Researcher: The site on this target, the endonuclease subunit of the Holliday junction resolvasome RuvABC from Bacillota, features a histidine set between two leucines.

The target sequence is: MEGDFPDQGECHLNYIYGIDPSLSSTGVTIYDLETKRFVYIGSIQTTKIKSQKKRYHNALKLKHVYDSLSELKAKYPPTVIAIERGFSRFNTSTQVTYRVHGLINLLFYDVEQVYYPPKAIKEAVLSGNATKQQVQQAIKVLHLIRFVSEDESDSFAVCLTYLIKKDLIDYEKPALSNSEVRA

The starting minibinder, 65 residues long, is: EYPIFNLFMKSMTKEELKRMIEKAERKFSPEYVAEVKASGDKNLEELVEHGLRLLERFKKHLAAQ

Structure prediction before any mutation:
């Protein structure tokens, strides 16, 4: 082990992002590894953003998402961002969501990016066999945070998944007697 | 401020722990617990039971400070 040098600068990029991408309402949760505190939980809303020309509505919404994430990146420089992977379906909402993914990939090009499929998030928080509604219920019941929307709690779940999988927190998963839920 | 029930007992200051316990006691009020038991929602009952166990653990941790 003698050969390791302290040649990696002292960088305090100690923020972990959990991101739930959506053109209309991107959820973002930010955790400070140094203080062990969540410093931001919110969503970037674009539903009221309009252009005088209809073909530019999505462009203005994308710009708002980009500008908002840029402000967060400057204020809370991340070491890692965790992102929920959406379903690969060719419909309008999926296509628009992938444009938001492209913005995130570009803006955070210099940051490690980790993607989690929905099943991995469910398994980390509660159970891989759980419904999304059951995971949301568990988060709302067991965390003393009043989420304004499900976009916030979804982004919280993404961030929490990273922290659990990297053993960065002491998380005790609920022990449900009916682990195989029949709903 | 974002309280973090279920995650970070050892990293909390004494004041943060007291505040978190207070909020958790309000959330898991006897009325709410009774409502959950009456609902017949087994998963919710077990989640609330888990939360109550964590609350008791946090109270014991505070008392040991």
């Amino acid at each position: 082990m003698e050969g390791d040098f302290p040649d990696q600068g002292e960088c305090h990029l100690n923020y972990i992002y959990g991101i739930d991408p959506s053109l209309s309402s991107t959820g973002v949760t930010i955790y400070d590894l140094e203080t062990k505190r969540f410093v931001y939980i919110g969503s970037i809303q674009t539903t009221k953003i309009k252009s005088q020309k209809k073909r530019y509505h999505n462009a203005l919404k994308l710009k708002h998402v980009y500008d908002s994430l840029s402000e967060l990146k400057a204020k809370y420089p991340p070491t890692v961002i965790a992102i929920e992977r959406g379903f690969s379906r060719f419909n309008t909402s999926t296509q628009v969501t992938y444009r938001v993914h492209g913005l995130i990939n570009l803006l955070f090009y210099d940051v490690e990016q980790v993607y989690y499929p929905p099943k991995a998030i469910k398994e980390a928080v509660l159970s891989g066999n759980a419904t999304k509604q059951q995971v949301q219920q568990a988060i709302k019941v067991l965390h003393l945070i009043r989420f304004v929307s499900e976009d916030e709690s979804d982004s919280f779940a993404v961030c929490l998944t990273y922290l659990i999988k990297k053993d960065l927190i002491d998380y005790e998963k609920p022990a449900l007697s009916n682990s195989e839920v029949r709903a | 401020e974002y309280p973090i029930f279920n995650l970070f007992m050892k990293s909390m200051t004494k004041e943060e722990l007291k505040r978190m316990i207070e909020k958790a006691e309000r959330k898991f009020s006897p009325e709410y617990v009774a409502e959950v038991k009456a609902s017949g929602d087994k998963n919710l009952e077990e989640l609330v039971e888990h939360g109550l166990r964590l609350l008791e653990r946090f109270k014991k941790h505070l008392a040991a400070q």

How do they meet?

Modeller: The binder's N-terminal loop lies across that histidine, His143, and the target strand carrying Phe38. Its first helix meets target Val141 and Leu144, and its third runs past target Gln137, Glu172 and Pro174. All structures and binding outcomes here are computed predictions, not measurements.

Researcher: In the third helix, Lys42 has no steady target contact, while His50 rests on target Leu142, Glu172 and Pro174 and hydrogen-bonds to the Glu172 backbone. How does K42Y with H50K alter the interaction?

Modeller: The predicted interaction is greatly diminished. No reliable pose emerges to explain it. Losing the histidine's contacts is a plausible cause, but the two swaps cannot be separated.

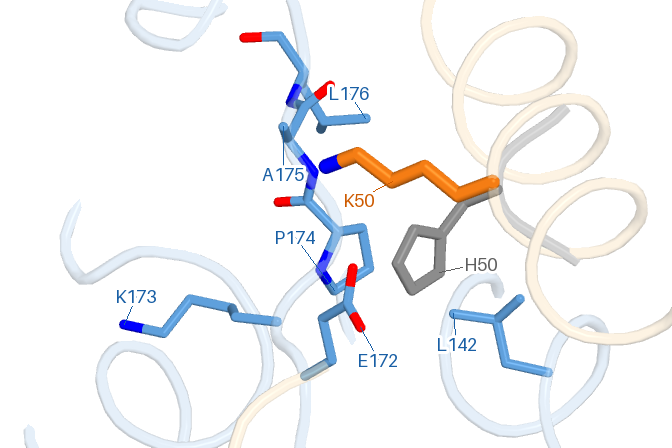
H50K laid onto the earlier pose, with the old side chain gray, the new one orange, and target Leu142, Glu172 and Pro174 among the residues in blue. Dashes in these pictures mark polar contacts in a single prediction; the text follows the consensus of the predictions, so the two can differ.

Researcher: Phe28, in the loop after the first helix, touches target Val141. Should I expect F28M to boost binding?

Modeller: No, expect a steep decline. The variant cannot be placed with confidence. A rigid ring may support this hydrophobic contact, or the binder's own fold, better than flexible methionine does.

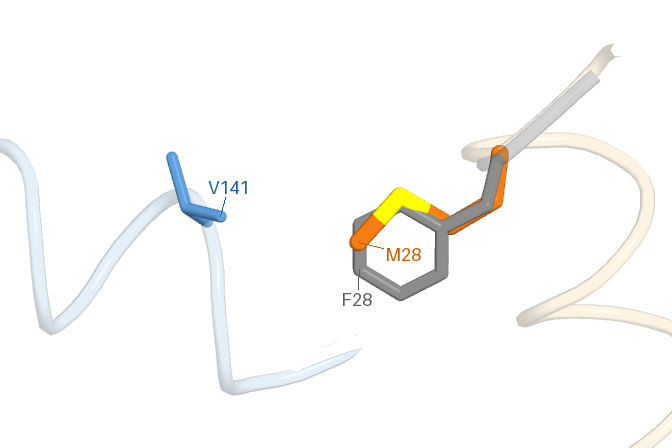
F28M overlaid on the earlier pose, beside target Val141.

Researcher: Leu44, in the third helix, lies against target Gln137. Does L44R weaken or strengthen the grip?

Modeller: It weakens the predicted grip severely. The binding arrangement is uncertain, so I can only infer that a long, charged side chain fits poorly where leucine sits.

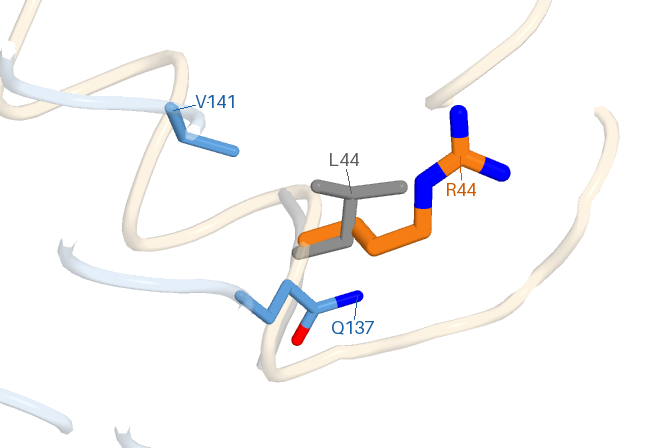
L44R on the earlier pose, with target Gln137 and Val141.

Researcher: L44V changes that same Gln137 contact and comes with K27L. Lys27, in the first helix, touches target Val141 and Leu144 and hydrogen-bonds to the target's Lys140 backbone. Is the pair neutral?

Modeller: No, it's predicted to be detrimental, with no dependable pose. Leucine cannot make the lysine's hydrogen bond, and valine is shorter and less suited to a helix than leucine. Either could matter.

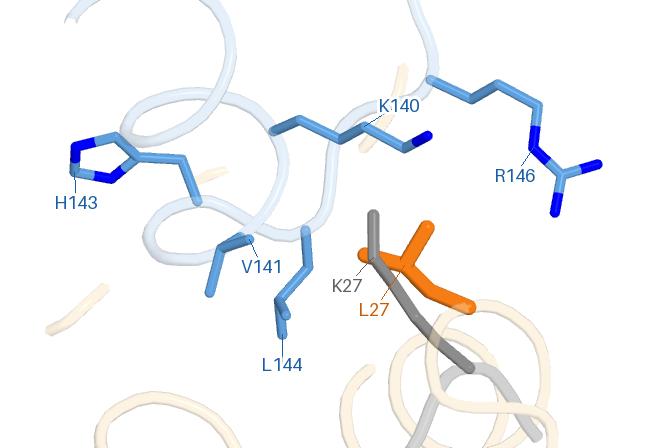
K27L with target Lys140, Val141 and Leu144.

Researcher: Phe8, in the N-terminal loop, contacts target Tyr31, Phe38 and Ile169. Leu47, in the third helix, sits among target Gln137, Ala138, Pro174 and Leu176. What do F8W and L47N do to the interaction?

Modeller: The modelled interaction is much diminished, and the new contacts are unresolved. Tryptophan may be too bulky, or asparagine too polar for the leucine's largely nonpolar surroundings.

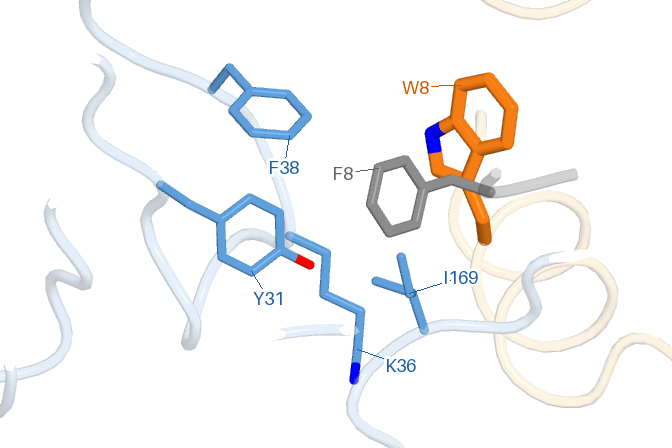
F8W superimposed on the earlier pose, with target Tyr31, Lys36, Phe38 and Ile169.

Researcher: Loop residue Asn6 only grazes target Leu142, His143 and Asp170 through Glu172, and Lys23 in the first helix has no consistent partner. Is a boost likely from N6K with K23E?

Modeller: No, expect a decline, so the starting design remains the incumbent. There is no trustworthy pose, and the faint original contacts don't explain the loss.

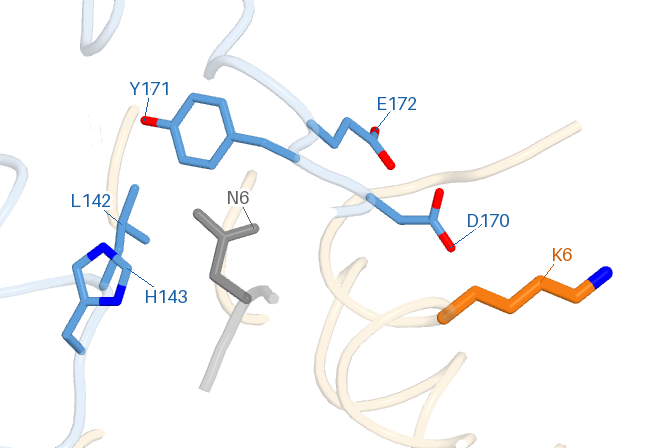
N6K placed on the earlier pose, near target Leu142, His143, Asp170, Tyr171 and Glu172.

Researcher: F8N, on its own, replaces the ring that meets target Tyr31, Phe38 and Ile169. Is the grip weaker or stronger?

Modeller: Stronger, by prediction, and this variant becomes the incumbent. Asn8 hydrogen-bonds to target Tyr31 and still touches Ile169. Target Val141 also gains a backbone hydrogen bond from binder Lys27 and contact with binder Leu47. A small polar partner seems to suit the tyrosine better than a large ring.

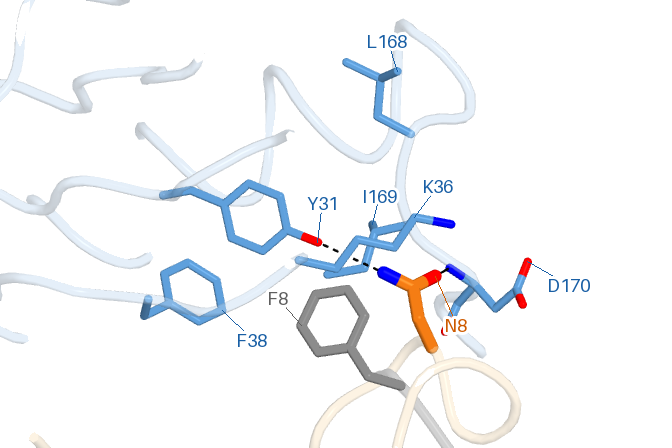
F8N with target Tyr31, Lys36, Phe38 and Ile169.

Researcher: Its neighbour Leu7 now leans on target His143, Ile169 and Tyr171. Is L7G neutral for binding?

Modeller: No, it's predicted to be beneficial, and it is carried forward. Gly7 makes a backbone-to-backbone hydrogen bond with target Asp170, as binder Tyr2 now does with target Phe38. Binder Pro3 reaches target Arg37, and binder Ile4 reaches His143. Glycine's flexibility probably lets the loop settle, outweighing the loss of binder Lys27's hydrogen bonds and binder Ala24's contact with target Leu144.

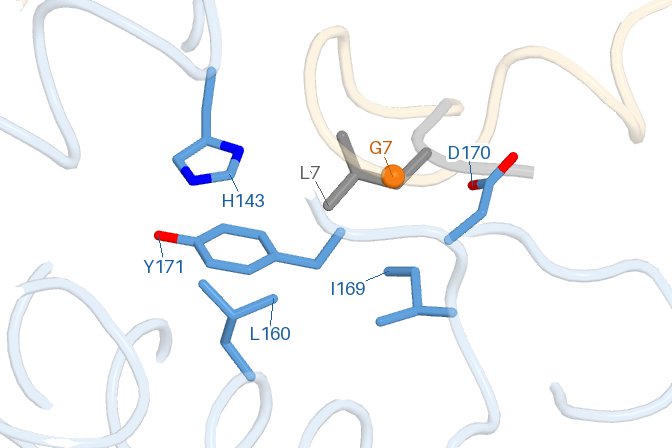
L7G with target His143, Ile169, Asp170 and Tyr171.

Researcher: Glu46, in the third helix, touches target Leu176 and Ser177 and hydrogen-bonds to the serine's backbone. How does E46K alter the interaction?

Modeller: It leaves the computed interaction about the same, and the incumbent keeps Glu46. Lys46 retains only the Leu176 contact, which suggests that neither the serine bond nor the sign of the charge matters much here.

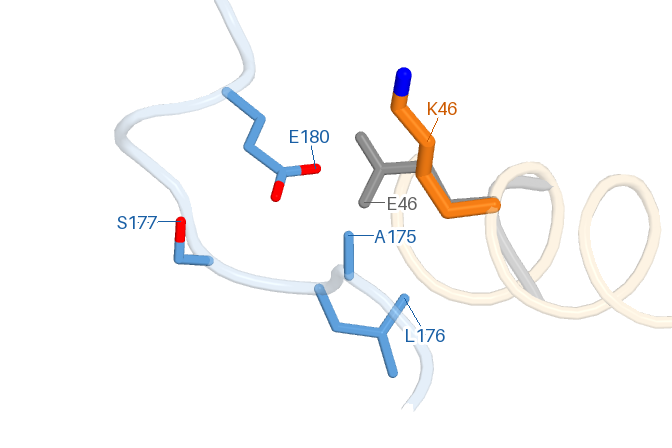
E46K with target Leu176, Ser177 and Glu180.

Researcher: Glu1, at the binder's tip, rests against target Arg37. Should I expect a boost from E1Q?

Modeller: No, expect essentially no change, and Glu1 stays. Gln1 merely brushes target Arg37, Phe38 and Val39. A chain end is often mobile, so its contact may be worth little.

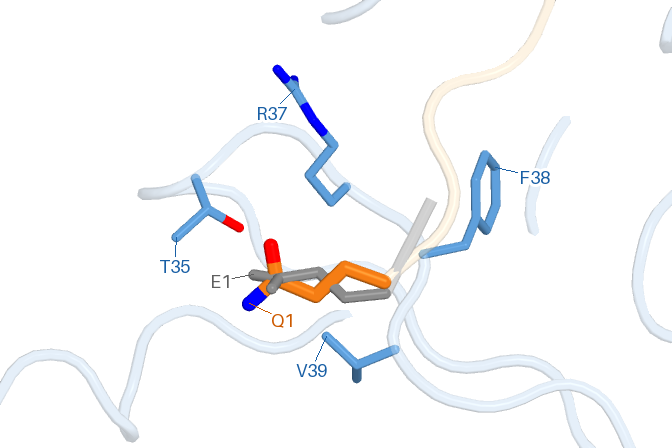
E1Q with target Arg37, Phe38 and Val39.

Researcher: In the incumbent, Asn6 contacts target His143, Tyr171 and Glu172, hydrogen-bonding to the Glu172 backbone. Glu16, in the first helix, forms a salt bridge with target Arg37. Do N6L and E16D loosen or tighten the grip?

Modeller: They loosen the modelled grip sharply. Asp16 keeps the bridge, while Leu6 loses the hydrogen bond and lies among target His143, Phe156, Leu160, Ile169 and Tyr171. The recently gained contacts of binder Tyr2, Pro3 and Ile4 vanish, and binder Arg19 nears the like-charged target Arg37. Leucine may pull the loop out of position, though the shorter aspartate could share the blame.

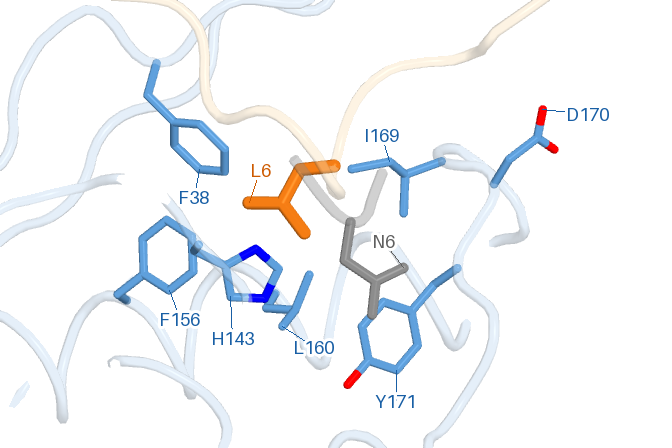
N6L with target His143, Phe156, Leu160, Ile169 and Tyr171.

Researcher: H50Y alone changes the histidine on target Leu142, Glu172 and Pro174. Is that swap neutral?

Modeller: No, it's detrimental in the prediction. Tyr50 keeps the same partners and the bond to the Glu172 backbone. However, binder Asn6 loses its packing against target His143 and Glu172, and binder Asn8 loses a hydrogen bond to the target's Lys36 backbone. The larger ring may shift the binder enough to disturb the loop.

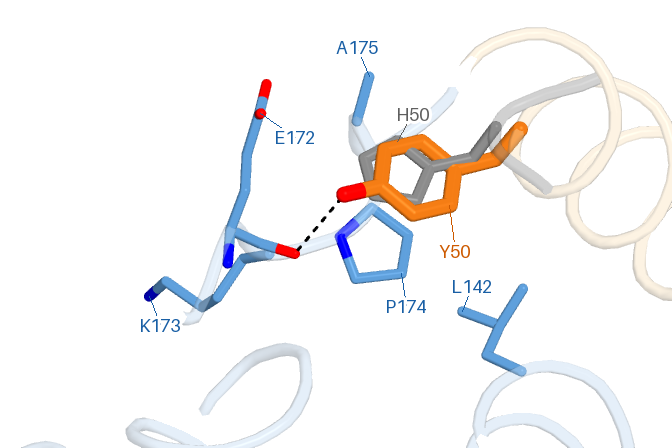
H50Y with target Leu142, Glu172 and Pro174.

Researcher: Loop residue Phe5 covers target Leu142, His143 and Leu144, next to Asn6 on target His143, Tyr171 and Glu172. How do F5L and N6W affect the interaction?

Modeller: The predicted interaction is diminished. Leu5 hardly reaches His143. Trp6 keeps the asparagine's neighbours but hydrogen-bonds to the Leu142 backbone instead of Glu172's, and binder Tyr2 loses its backbone bond to target Phe38. Lost phenylalanine packing is a likely contributor, but neither swap is isolated.

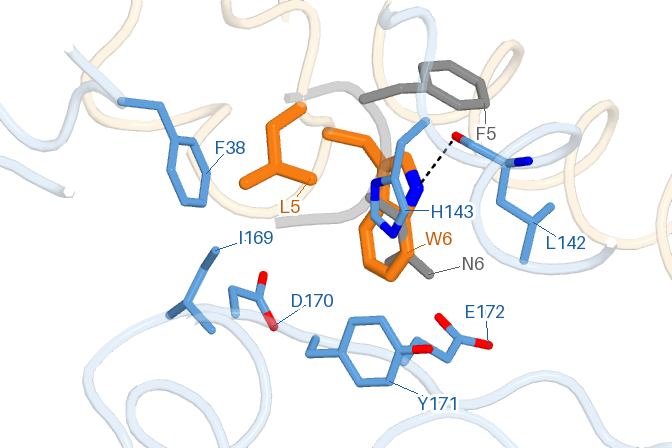
N6W and F5L with target Leu142, His143, Tyr171 and Glu172.

Researcher: Loop residue Ile4 nestles among target Phe38, His143, Ile145, Phe156 and Ile169. Arg57, in the third helix, has a salt bridge to target Glu172. Should I expect I4S with R57K to boost binding?

Modeller: Yes, a boost is predicted, and both swaps join the incumbent. Ser4 still touches Phe38 and hydrogen-bonds to His143, while Lys57 keeps the bridge and also lies against Glu172. Binder Phe5 gains a backbone-to-backbone bond with His143, and target Leu144 trades binder Phe28 for Met20. The hydrogen bonds may repay the lost hydrophobic contact, but the credit belongs to the pair.

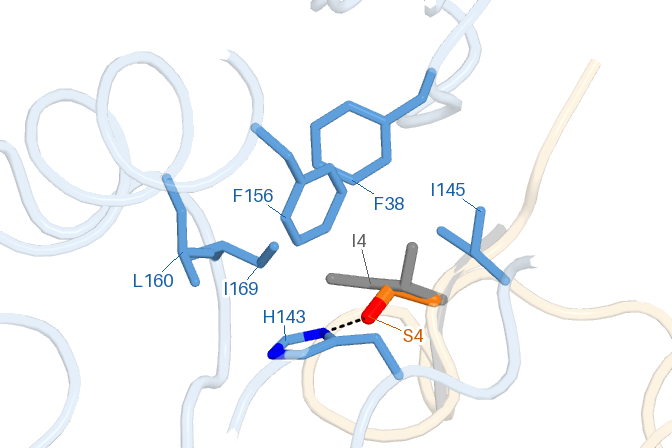
I4S with target Phe38, His143, Ile145, Phe156 and Ile169.

Researcher: Asn6 now hydrogen-bonds to the backbones of target Leu142 and Glu172, and His50 still contacts both residues and Pro174. Does N6Y with H50R weaken or strengthen the grip?

Modeller: It weakens the computed grip greatly. Tyr6 keeps the Glu172 bond but loses the one to Leu142. Arg50 gains a salt bridge to Glu172, yet gives up its backbone bond and the Pro174 contact. Binder Tyr2 and Phe5 lose their backbone bonds too. Together, the larger side chains seem to unseat the loop.

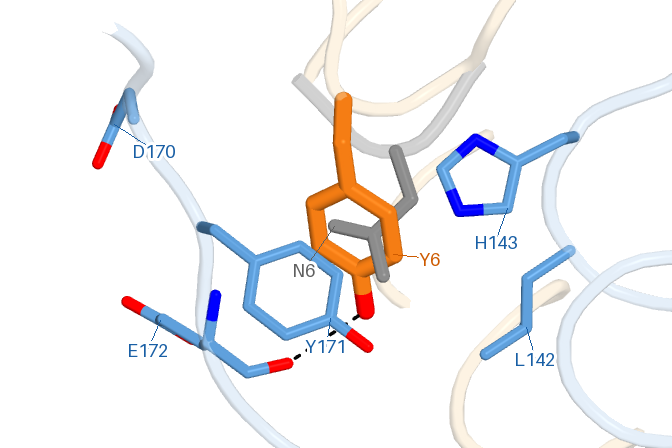
N6Y with target Leu142, His143, Tyr171 and Glu172.

Researcher: Which design ranks best overall?

Modeller: The one carrying F8N, L7G, I4S and R57K. It is predicted to bind far better than the start, and its interface is modelled with confidence.

Its sequence is: EYPSFNGNMKSMTKEELKRMIEKAERKFSPEYVAEVKASGDKNLEELVEHGLRLLEKFKKHLAAQ

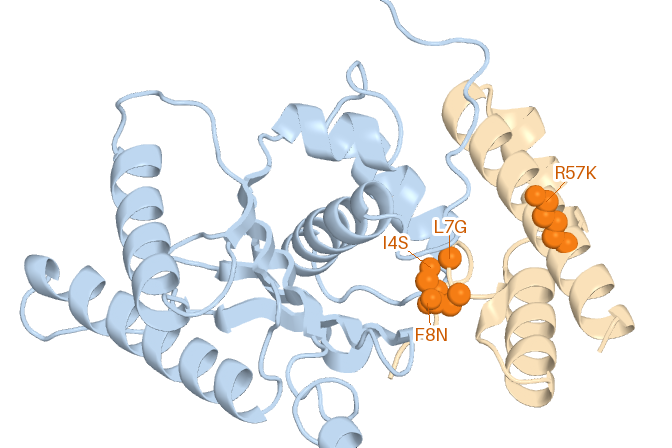
The whole final complex, with the target pale blue, the binder pale orange and the side chains that differ from the start as orange spheres.

Researcher: What does this target want from a binder?

Modeller: The predictions favor an N-terminal loop that hydrogen-bonds through its backbone to target Phe38, Leu142, His143 and Asp170. Small residues suit that loop: glycine at 7, asparagine at 8 facing target Tyr31 and, on the evidence of paired swaps, serine at 4 and asparagine at 6 around an aromatic Phe5.

Elsewhere on the binder, they favor Phe28 against target Val141, Leu44 against target Gln137 and a compact His50 between target Leu142 and Pro174. Nonpolar Leu47 and positively charged Lys57 have support only from paired swaps, while positions 1 and 46 tolerate the changes tried.

The predictions argue against methionine at 28, arginine at 44 and tyrosine at 50. Every variant with a longer basic residue at 50 or a larger residue at 6 also fares worse, so avoid added bulk that could cost the loop its hydrogen bonds.